# Side-chain substitutions in a nanobody against an HPt domain

## The starting design and its interface

The starting design is a 124-residue nanobody modelled against a largely helical HPt domain-containing protein from Eubacteriales. None of the binders described here has been made or assayed, and all structures and binding effects are computed.

Target sequence: MDSQIKAGLMAAGVDVDEALERFMGSEAMLSRFLKKFPADQGFAALTAALEAGDHEGAVNAAHTLKGLCGNLSIKPLFTGFDRQVALMRAGDWDGAAAMMPQLTEDYNRALEAILTLD

Starting nanobody: QVQLVESGGGLVQAGDSLTLSCAASGRTISRYTMGWFRQHPGKEREFVASITSGDGSTYYADSVKGRFTISRDDVKNMVYLQMNSLKPEDTAVYYCAATLVDFPPTKAQYYAYWGQGTQVTVSS

A model of the two together, with the target as the first chain:
Amino acid sequence: MDSQIKAGLMAAGVDVDEALERFMGSEAMLSRFLKKFPADQGFAALTAALEAGDHEGAVNAAHTLKGLCGNLSIKPLFTGFDRQVALMRAGDWDGAAAMMPQLTEDYNRALEAILTLD
Amino acid sequence: QVQLVESGGGLVQAGDSLTLSCAASGRTISRYTMGWFRQHPGKEREFVASITSGDGSTYYADSVKGRFTISRDDVKNMVYLQMNSLKPEDTAVYYCAATLVDFPPTKAQYYAYWGQGTQVTVSS
């Protein structure tokens, strides 16, 4: 993994060192799994569900995104979706929707950095 | 990260046409959904037009539909807003915006990258 690309991922909130531990130090394996992130439809499903008032769909998408971001060590998104899921399960749908501007910013930063791996 | 700079704003008379340009740099815009938003004094930004990255689908606010046309040139890394039949109520600061989020393309909260804006003033 190029040092400039690694620095960009870290600046976007990817804990590369933690992720590498999970992949037994394999930068090639980490890169392969990160390259699957742009094809994931979870964020689009989350936005569509919230716009439609589909509460079941929204919690399912947010929970799946939490797991994905946790496995890839994308920490701002993991923390954000973890909190969002908690709000959803408590029935605070206005609070969950209010998180979307920050989550969208964090999502765009992470995705933009990951796309430099191509 | 992608950077956006608007140009082409100015003072025009009602009924005139004007073309806004948005020059992108730092990244190619081919993967980004691009949008135009505007802000009247003391108001929140409102949606004007957007064009998706994939199929190039376009969306317009009802207040501009039939008068404004958004287009993109991914080779030149440019986005355009052709504004025809301008009205005094079109007076605003116009912002170019970009996002990698596919849906919905009409809400400002889903756009992560913004230009500084260009003033359009339409006098009667």

Residues are numbered sequentially along each chain and belong to the nanobody unless assigned to the target.

CDR3 lies across the target's helices. Leu100 and Val101 meet nonpolar side chains, while Thr99, Ala112 and Tyr113 gather around target Asn108. Phe103, Pro104, Lys107 and Tyr110 cover the area near target Thr47 and Glu51. In CDR1, Arg31 reaches target Leu115 and Asp118, and Arg27 and Tyr32 touch target Glu112, as does the backbone of framework Val2.

Each step modifies the template, meaning the best design up to that point, and is judged against it.

## The surroundings of target Glu112 and Asn108

Step 1 puts lysine in place of Arg27 and arginine in place of Tyr32. It would seem that the pair leaves predicted affinity far lower. In the template, Arg27 rests against target Glu112 and Tyr32 hydrogen-bonds to it. Positive charges might be expected to suit a glutamate, yet the variant has no reliable modelled placement, and neither substitution can be singled out.

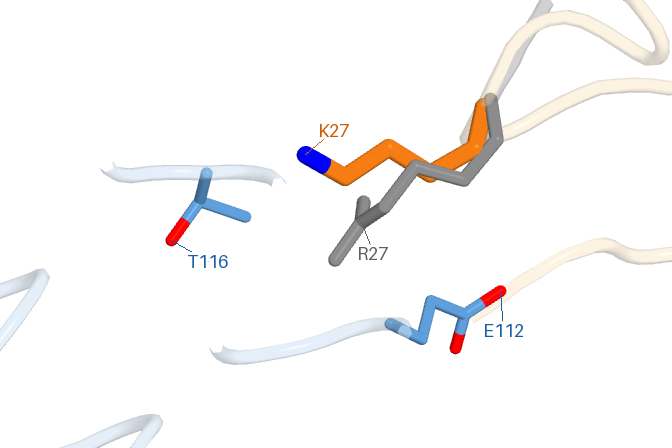
Lysine in place of Arg27 near target Glu112 and Thr116, overlaid on the template's pose, with the old side chain gray, the new one orange and target residues blue. In every panel, a dashed line is a polar contact in that particular model; the text counts only contacts that most of the models share.

Step 2 combines phenylalanine in place of Tyr32 with lysine in place of Tyr110. For this variant, computed affinity relative to the template falls steeply, and the docking becomes uncertain. Phenylalanine lacks the hydroxyl with which tyrosine can bond to target Glu112. Tyr110 lies against target Thr47 and Thr104 and hydrogen-bonds to target Glu51, a broad contact that flexible lysine may not reproduce.

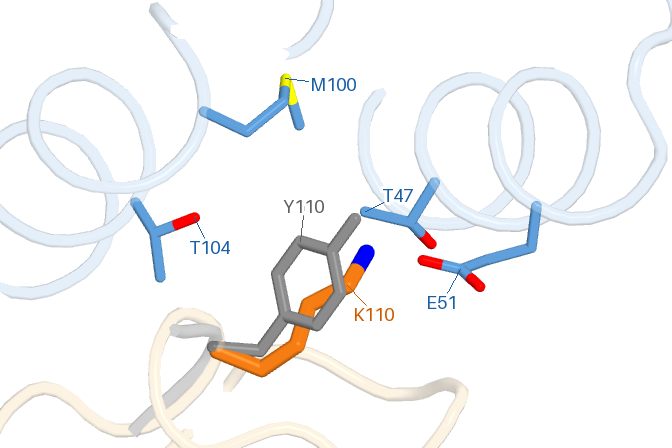
Lysine in place of Tyr110, overlaid on the template's pose, with target Thr47, Glu51 and Thr104.

Step 3 introduces valine in place of Leu100 and proline in place of Ala112. Together they appear highly detrimental to predicted binding, with no dependable pose. Leu100 nestles against target Leu111, Glu112 and Leu115 while its backbone bonds to target Asn108, which Ala112 also touches. Valine has less reach and proline constrains the backbone, so either could disturb the loop.

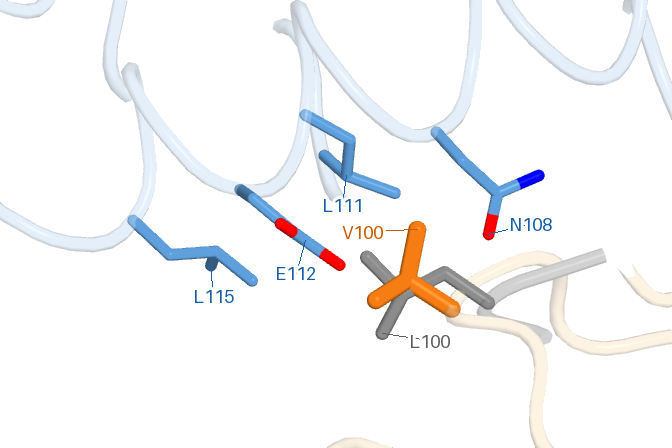
Valine in place of Leu100, with target Asn108, Leu111, Glu112 and Leu115.

Step 4 places leucine alone in place of Tyr113. It would seem that this leaves modelled affinity much lower. The tyrosine lies over target Asn108 and Glu112, hydrogen-bonding to the backbone of the former and to the glutamate. Leucine offers neither a flat ring nor a polar group, which may explain why the complex no longer settles clearly.

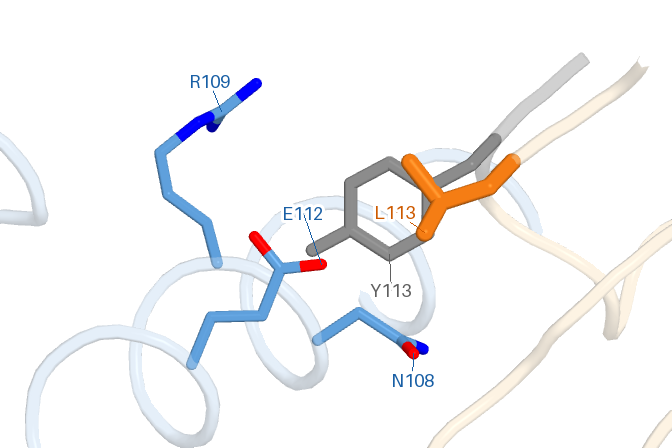
Leucine in place of Tyr113, with target Asn108, Arg109 and Glu112.

Step 5 has isoleucine in place of Ala112. For this variant, predicted affinity falls. Isoleucine still touches target Asn108, but neighboring Tyr113 loses its packing and hydrogen bond to that residue, and the Val2 backbone releases target Glu112. The added bulk seems to displace nearby contacts without gaining a new partner.

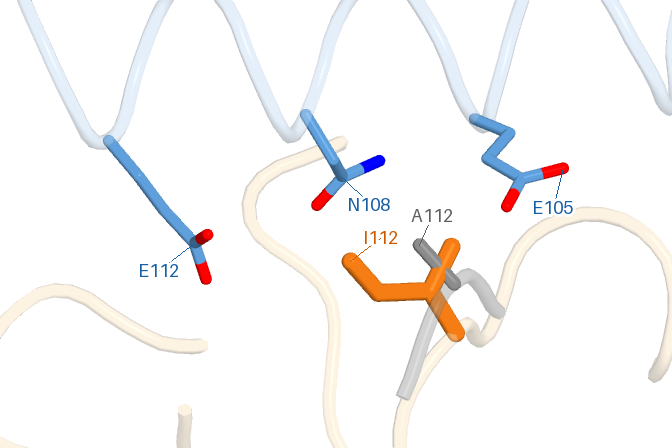
Isoleucine in place of Ala112, with target Glu105, Asn108 and Glu112.

## CDR1 at the target's C-terminal end

In step 6, isoleucine in place of Arg31 appears strongly detrimental to computed binding. Arginine packs against target Leu115 and forms a salt bridge with target Asp118. Isoleucine is nonpolar enough for the leucine but cannot pair with the aspartate, and no convincing arrangement of the complex emerges.

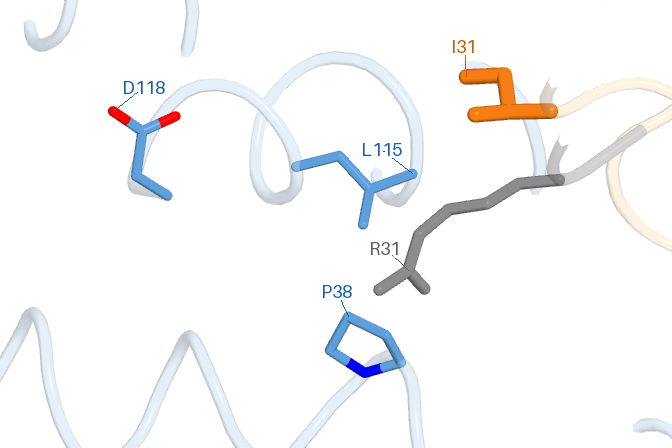
Isoleucine in place of Arg31, with target Pro38, Leu115 and Asp118.

Step 7 puts glycine in place of Arg31, and it would seem that this also leaves predicted affinity far lower, with the pose unresolved. Removing the side chain forfeits both packing and charge pairing. Since a hydrophobic residue and a minimal one fare similarly, arginine's combination of reach and positive charge probably matters.

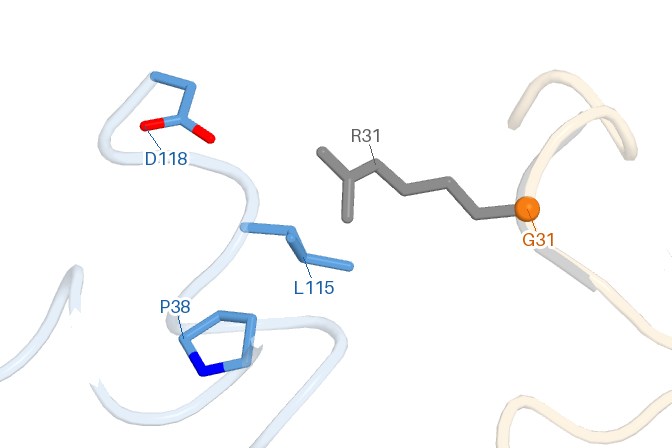
Glycine in place of Arg31, with target Pro38, Leu115 and Asp118.

## Along the CDR3 loop

Step 8 pairs threonine in place of Val101 with glutamate in place of Tyr113. For this variant, modelled affinity falls sharply, and its placement is uncertain. Threonine brings a hydroxyl to where valine meets the rings of target Phe43 and Tyr107. Glutamate removes a ring and sets a negative charge near target Glu112. Both are plausible liabilities, but their effects are not separated.

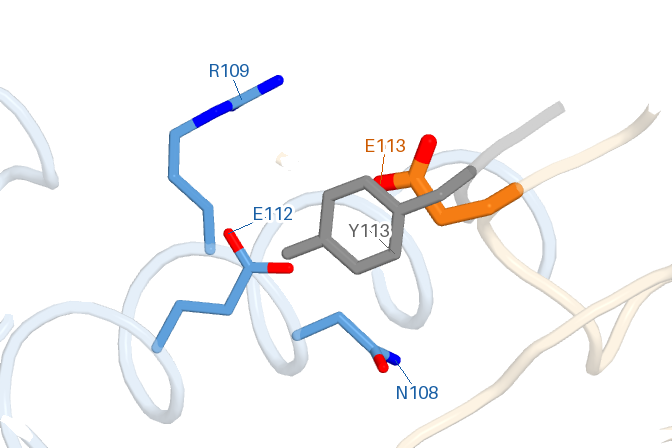
Glutamate in place of Tyr113, with target Asn108, Arg109 and Glu112.

In step 9, threonine in place of Lys107 and arginine in place of Tyr113 together appear detrimental to predicted binding. Threonine only grazes target Glu51, giving up the lysine's packing and salt bridge. Arg113 forms salt bridges with target Glu105 and Glu112 but abandons target Asn108. Arg27 gains a hydrogen bond to the backbone of target Glu112, while Val2 loses its bond to that residue. The new charge pairs evidently do not repay the combined losses.

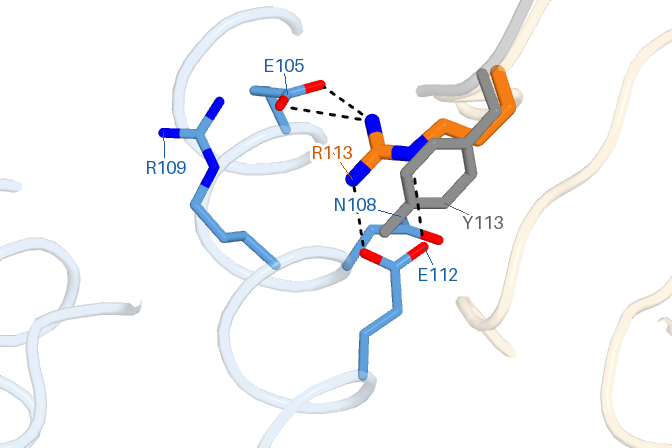
Arginine in place of Tyr113, with target Glu105, Asn108, Arg109 and Glu112.

Step 10 introduces isoleucine in place of Leu100 and aspartate in place of Ala112. It would seem that these leave computed affinity much lower, without a trustworthy pose. Isoleucine branches closer to the backbone than leucine and may fit target Leu111 and Leu115 differently. Aspartate adds size and charge beside target Asn108, on an already acidic helix. Either could be responsible.

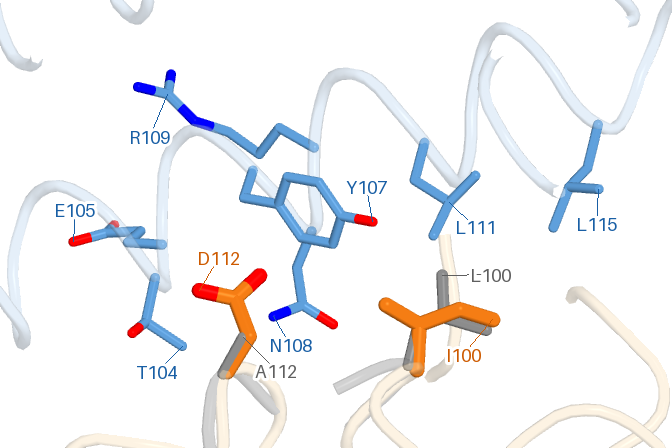
Isoleucine in place of Leu100 and aspartate in place of Ala112, overlaid on the template's pose, with target Glu105, Asn108, Leu111 and Leu115.

## The target Leu111–Leu115 patch and its border

Step 11 has asparagine in place of Leu100. For this variant, predicted affinity falls steeply, and no clear binding mode remains. Asparagine resembles leucine in outline, but its amide would face target Leu111 and Leu115, which offer it no side-chain hydrogen bonds. Shape alone appears insufficient here.

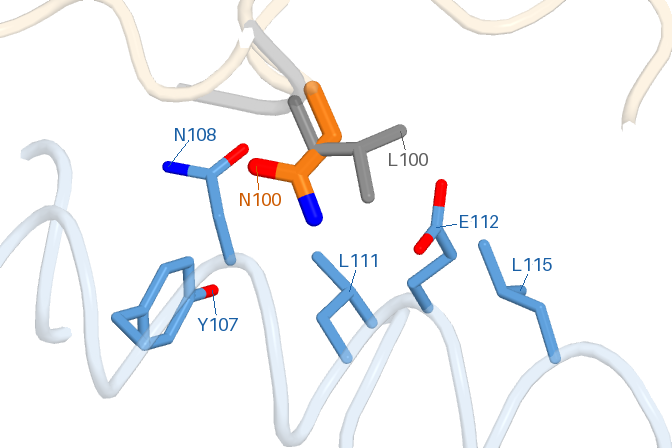
Asparagine in place of Leu100, overlaid on the template's pose, with target Asn108, Leu111, Glu112 and Leu115.

In step 12, lysine in place of Tyr32 appears very detrimental to modelled binding. Lysine could in principle replace the hydrogen bond to target Glu112 with a salt bridge, but the complex cannot be placed with confidence. A hydroxyl held on a rigid ring may be what this position needs, a reading consistent with the earlier arginine and phenylalanine pairs.

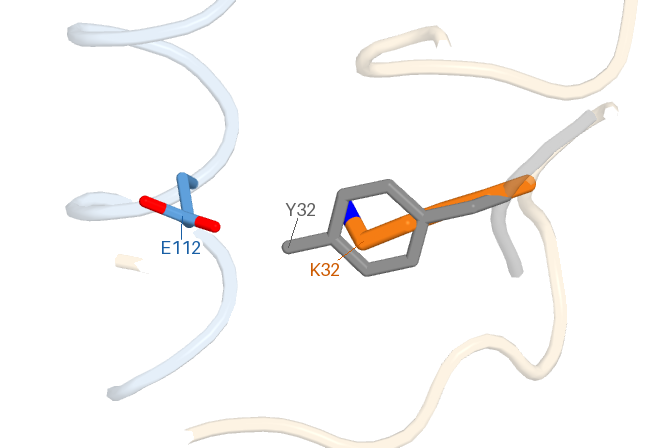
Lysine in place of Tyr32, overlaid on the template's pose, with target Glu112.

Step 13 combines tryptophan in place of Arg31 with tyrosine in place of Leu100. It would seem that the combination leaves predicted affinity far lower. Both original residues touch target Leu115, so the larger rings may crowd that spot, and tryptophan cannot keep the salt bridge to target Asp118. The pose is too uncertain to confirm either explanation.

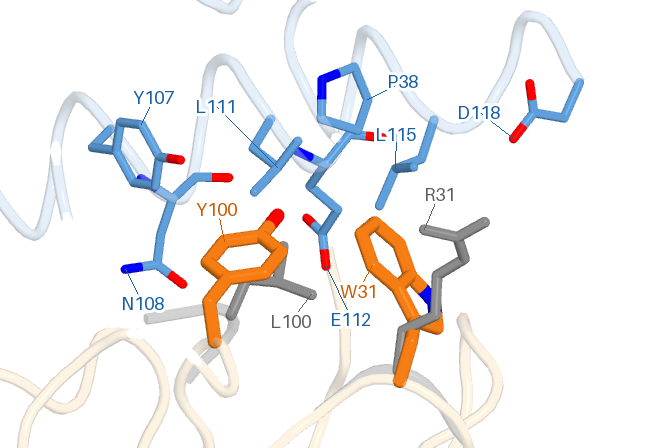
Tryptophan in place of Arg31 and tyrosine in place of Leu100, overlaid on the template's pose, with target Leu111, Leu115 and Asp118.

Step 14 again puts tryptophan in place of Arg31, now with asparagine in place of Lys107. For this variant, computed affinity falls heavily, and the docking is again unreliable. The substitutions remove the charges that pair with target Asp118 and Glu51, at opposite ends of the interface. Their individual costs are unknown, although Arg31 has already proved sensitive on its own.

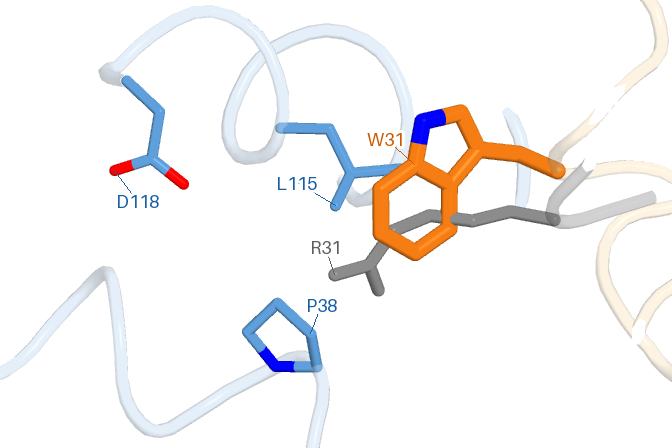
Tryptophan in place of Arg31, with target Pro38, Leu115 and Asp118.

In step 15, serine in place of Leu100 appears severely detrimental to predicted binding, leaving no well-defined pose. Small and polar, serine would leave target Leu111 and Leu115 largely uncovered. As with asparagine, the likely cost is lost hydrophobic packing.

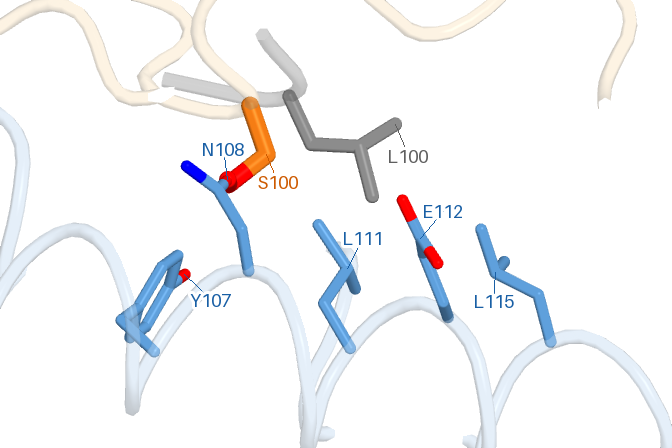
Serine in place of Leu100, with target Asn108, Leu111, Glu112 and Leu115.

Step 16 has tyrosine alone in place of Leu100. It would seem that this leaves modelled affinity lower. Tyrosine keeps leucine's contacts, adds packing against target Asn108 and hydrogen-bonds to target Glu112. Around that glutamate, Arg27 gains a salt bridge, but Val2 loses its backbone bond and Tyr113 its packing. The ring seems to cover the patch at its neighbors' expense. The greater loss in step 13 suggests that Trp31 adds a penalty of its own.

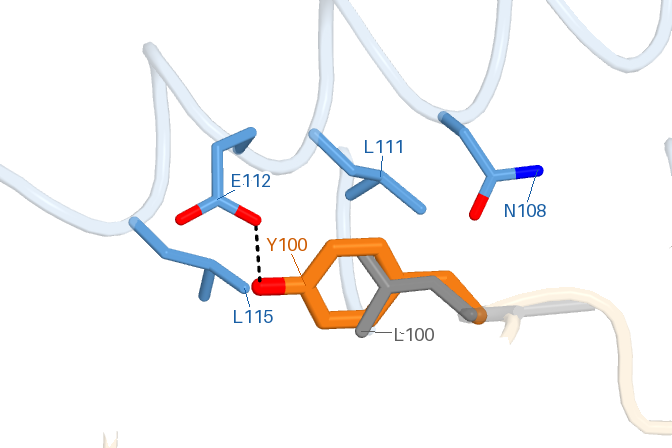
Tyrosine in place of Leu100, with target Asn108, Leu111, Glu112 and Leu115.

## CDR3 between target Phe43 and Glu112

Step 17 introduces alanine in place of Pro104 and tryptophan in place of Tyr113. For this variant, predicted affinity rises, and it becomes the template. Ala104 makes no persistent target contact, and Lys107 no longer packs against target Glu51. Trp113 covers target Asn108 and Glu112 without the tyrosine's hydrogen bonds. Meanwhile, the backbones of Val101 and Tyr110 gain hydrogen bonds to target Asn108, and Val101 also packs against it. The loop apparently reseats around the asparagine, whether through the broader ring, the release of proline's constraint, or both.

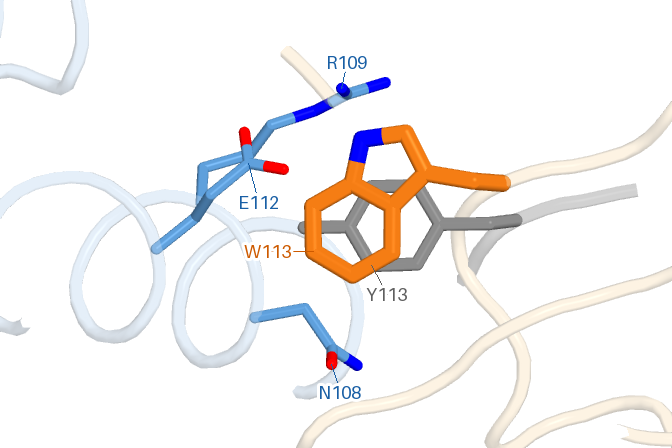
Tryptophan in place of Tyr113, with target Asn108, Arg109 and Glu112.

In step 18, isoleucine in place of Val101 appears beneficial to predicted binding and is carried forward. It retains valine's packing against target Phe43, Tyr107 and Asn108, along with the backbone bond to the asparagine, and additionally reaches target Thr104. The extra carbon probably fills the space more completely while preserving valine's branched shape.

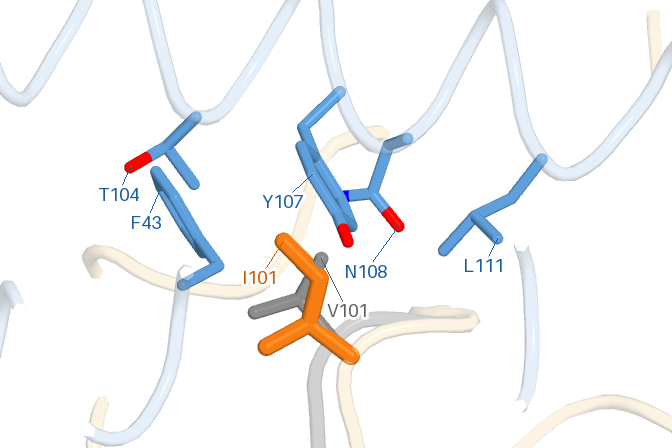
Isoleucine in place of Val101, with target Phe43, Thr104, Tyr107 and Asn108.

## The resulting complex

The best design carries Ile101, Ala104 and Trp113. Its predicted binding is far better than that of the starting design, and its interface is modelled with confidence.

Final nanobody: QVQLVESGGGLVQAGDSLTLSCAASGRTISRYTMGWFRQHPGKEREFVASITSGDGSTYYADSVKGRFTISRDDVKNMVYLQMNSLKPEDTAVYYCAATLIDFAPTKAQYYAWWGQGTQVTVSS

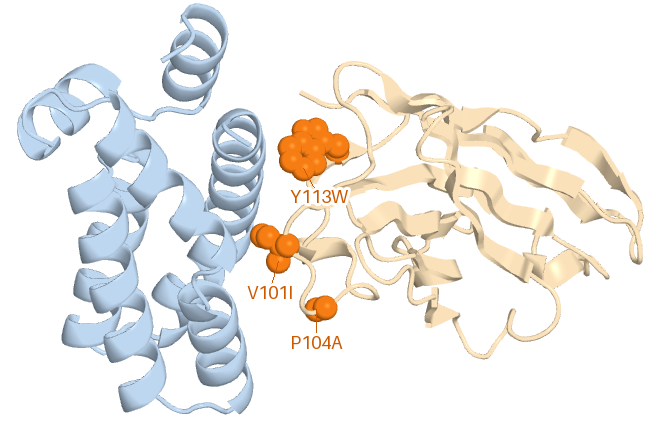
The whole final complex, with the target pale blue, the nanobody pale orange and the side chains that differ from the start as orange spheres.

## What the target wants from a binder

The predictions favor a CDR3 centered on target Asn108, which hydrogen-bonds to Thr99 and to the backbones of Leu100, Ile101 and Tyr110. Nonpolar packing surrounds this center: leucine at position 100 against target Leu111 and Leu115, isoleucine at 101 against target Phe43 and Tyr107, and the rings of Phe103 and Tyr110 against target Thr47. Position 112 is best left small, and 113 seems to need an aromatic face, with tryptophan favored in the company of Ala104. In CDR1, the models prefer arginine at 31 for target Asp118 and tyrosine at 32 for target Glu112. Contact with target Glu51 appears dispensable in the final arrangement.

The predictions argue against small or polar residues at position 100, added bulk at 100 or 112, and removal of the charge at 31. They also caution against trading the rings at 32 and 113 for positive charges simply because target glutamates lie nearby.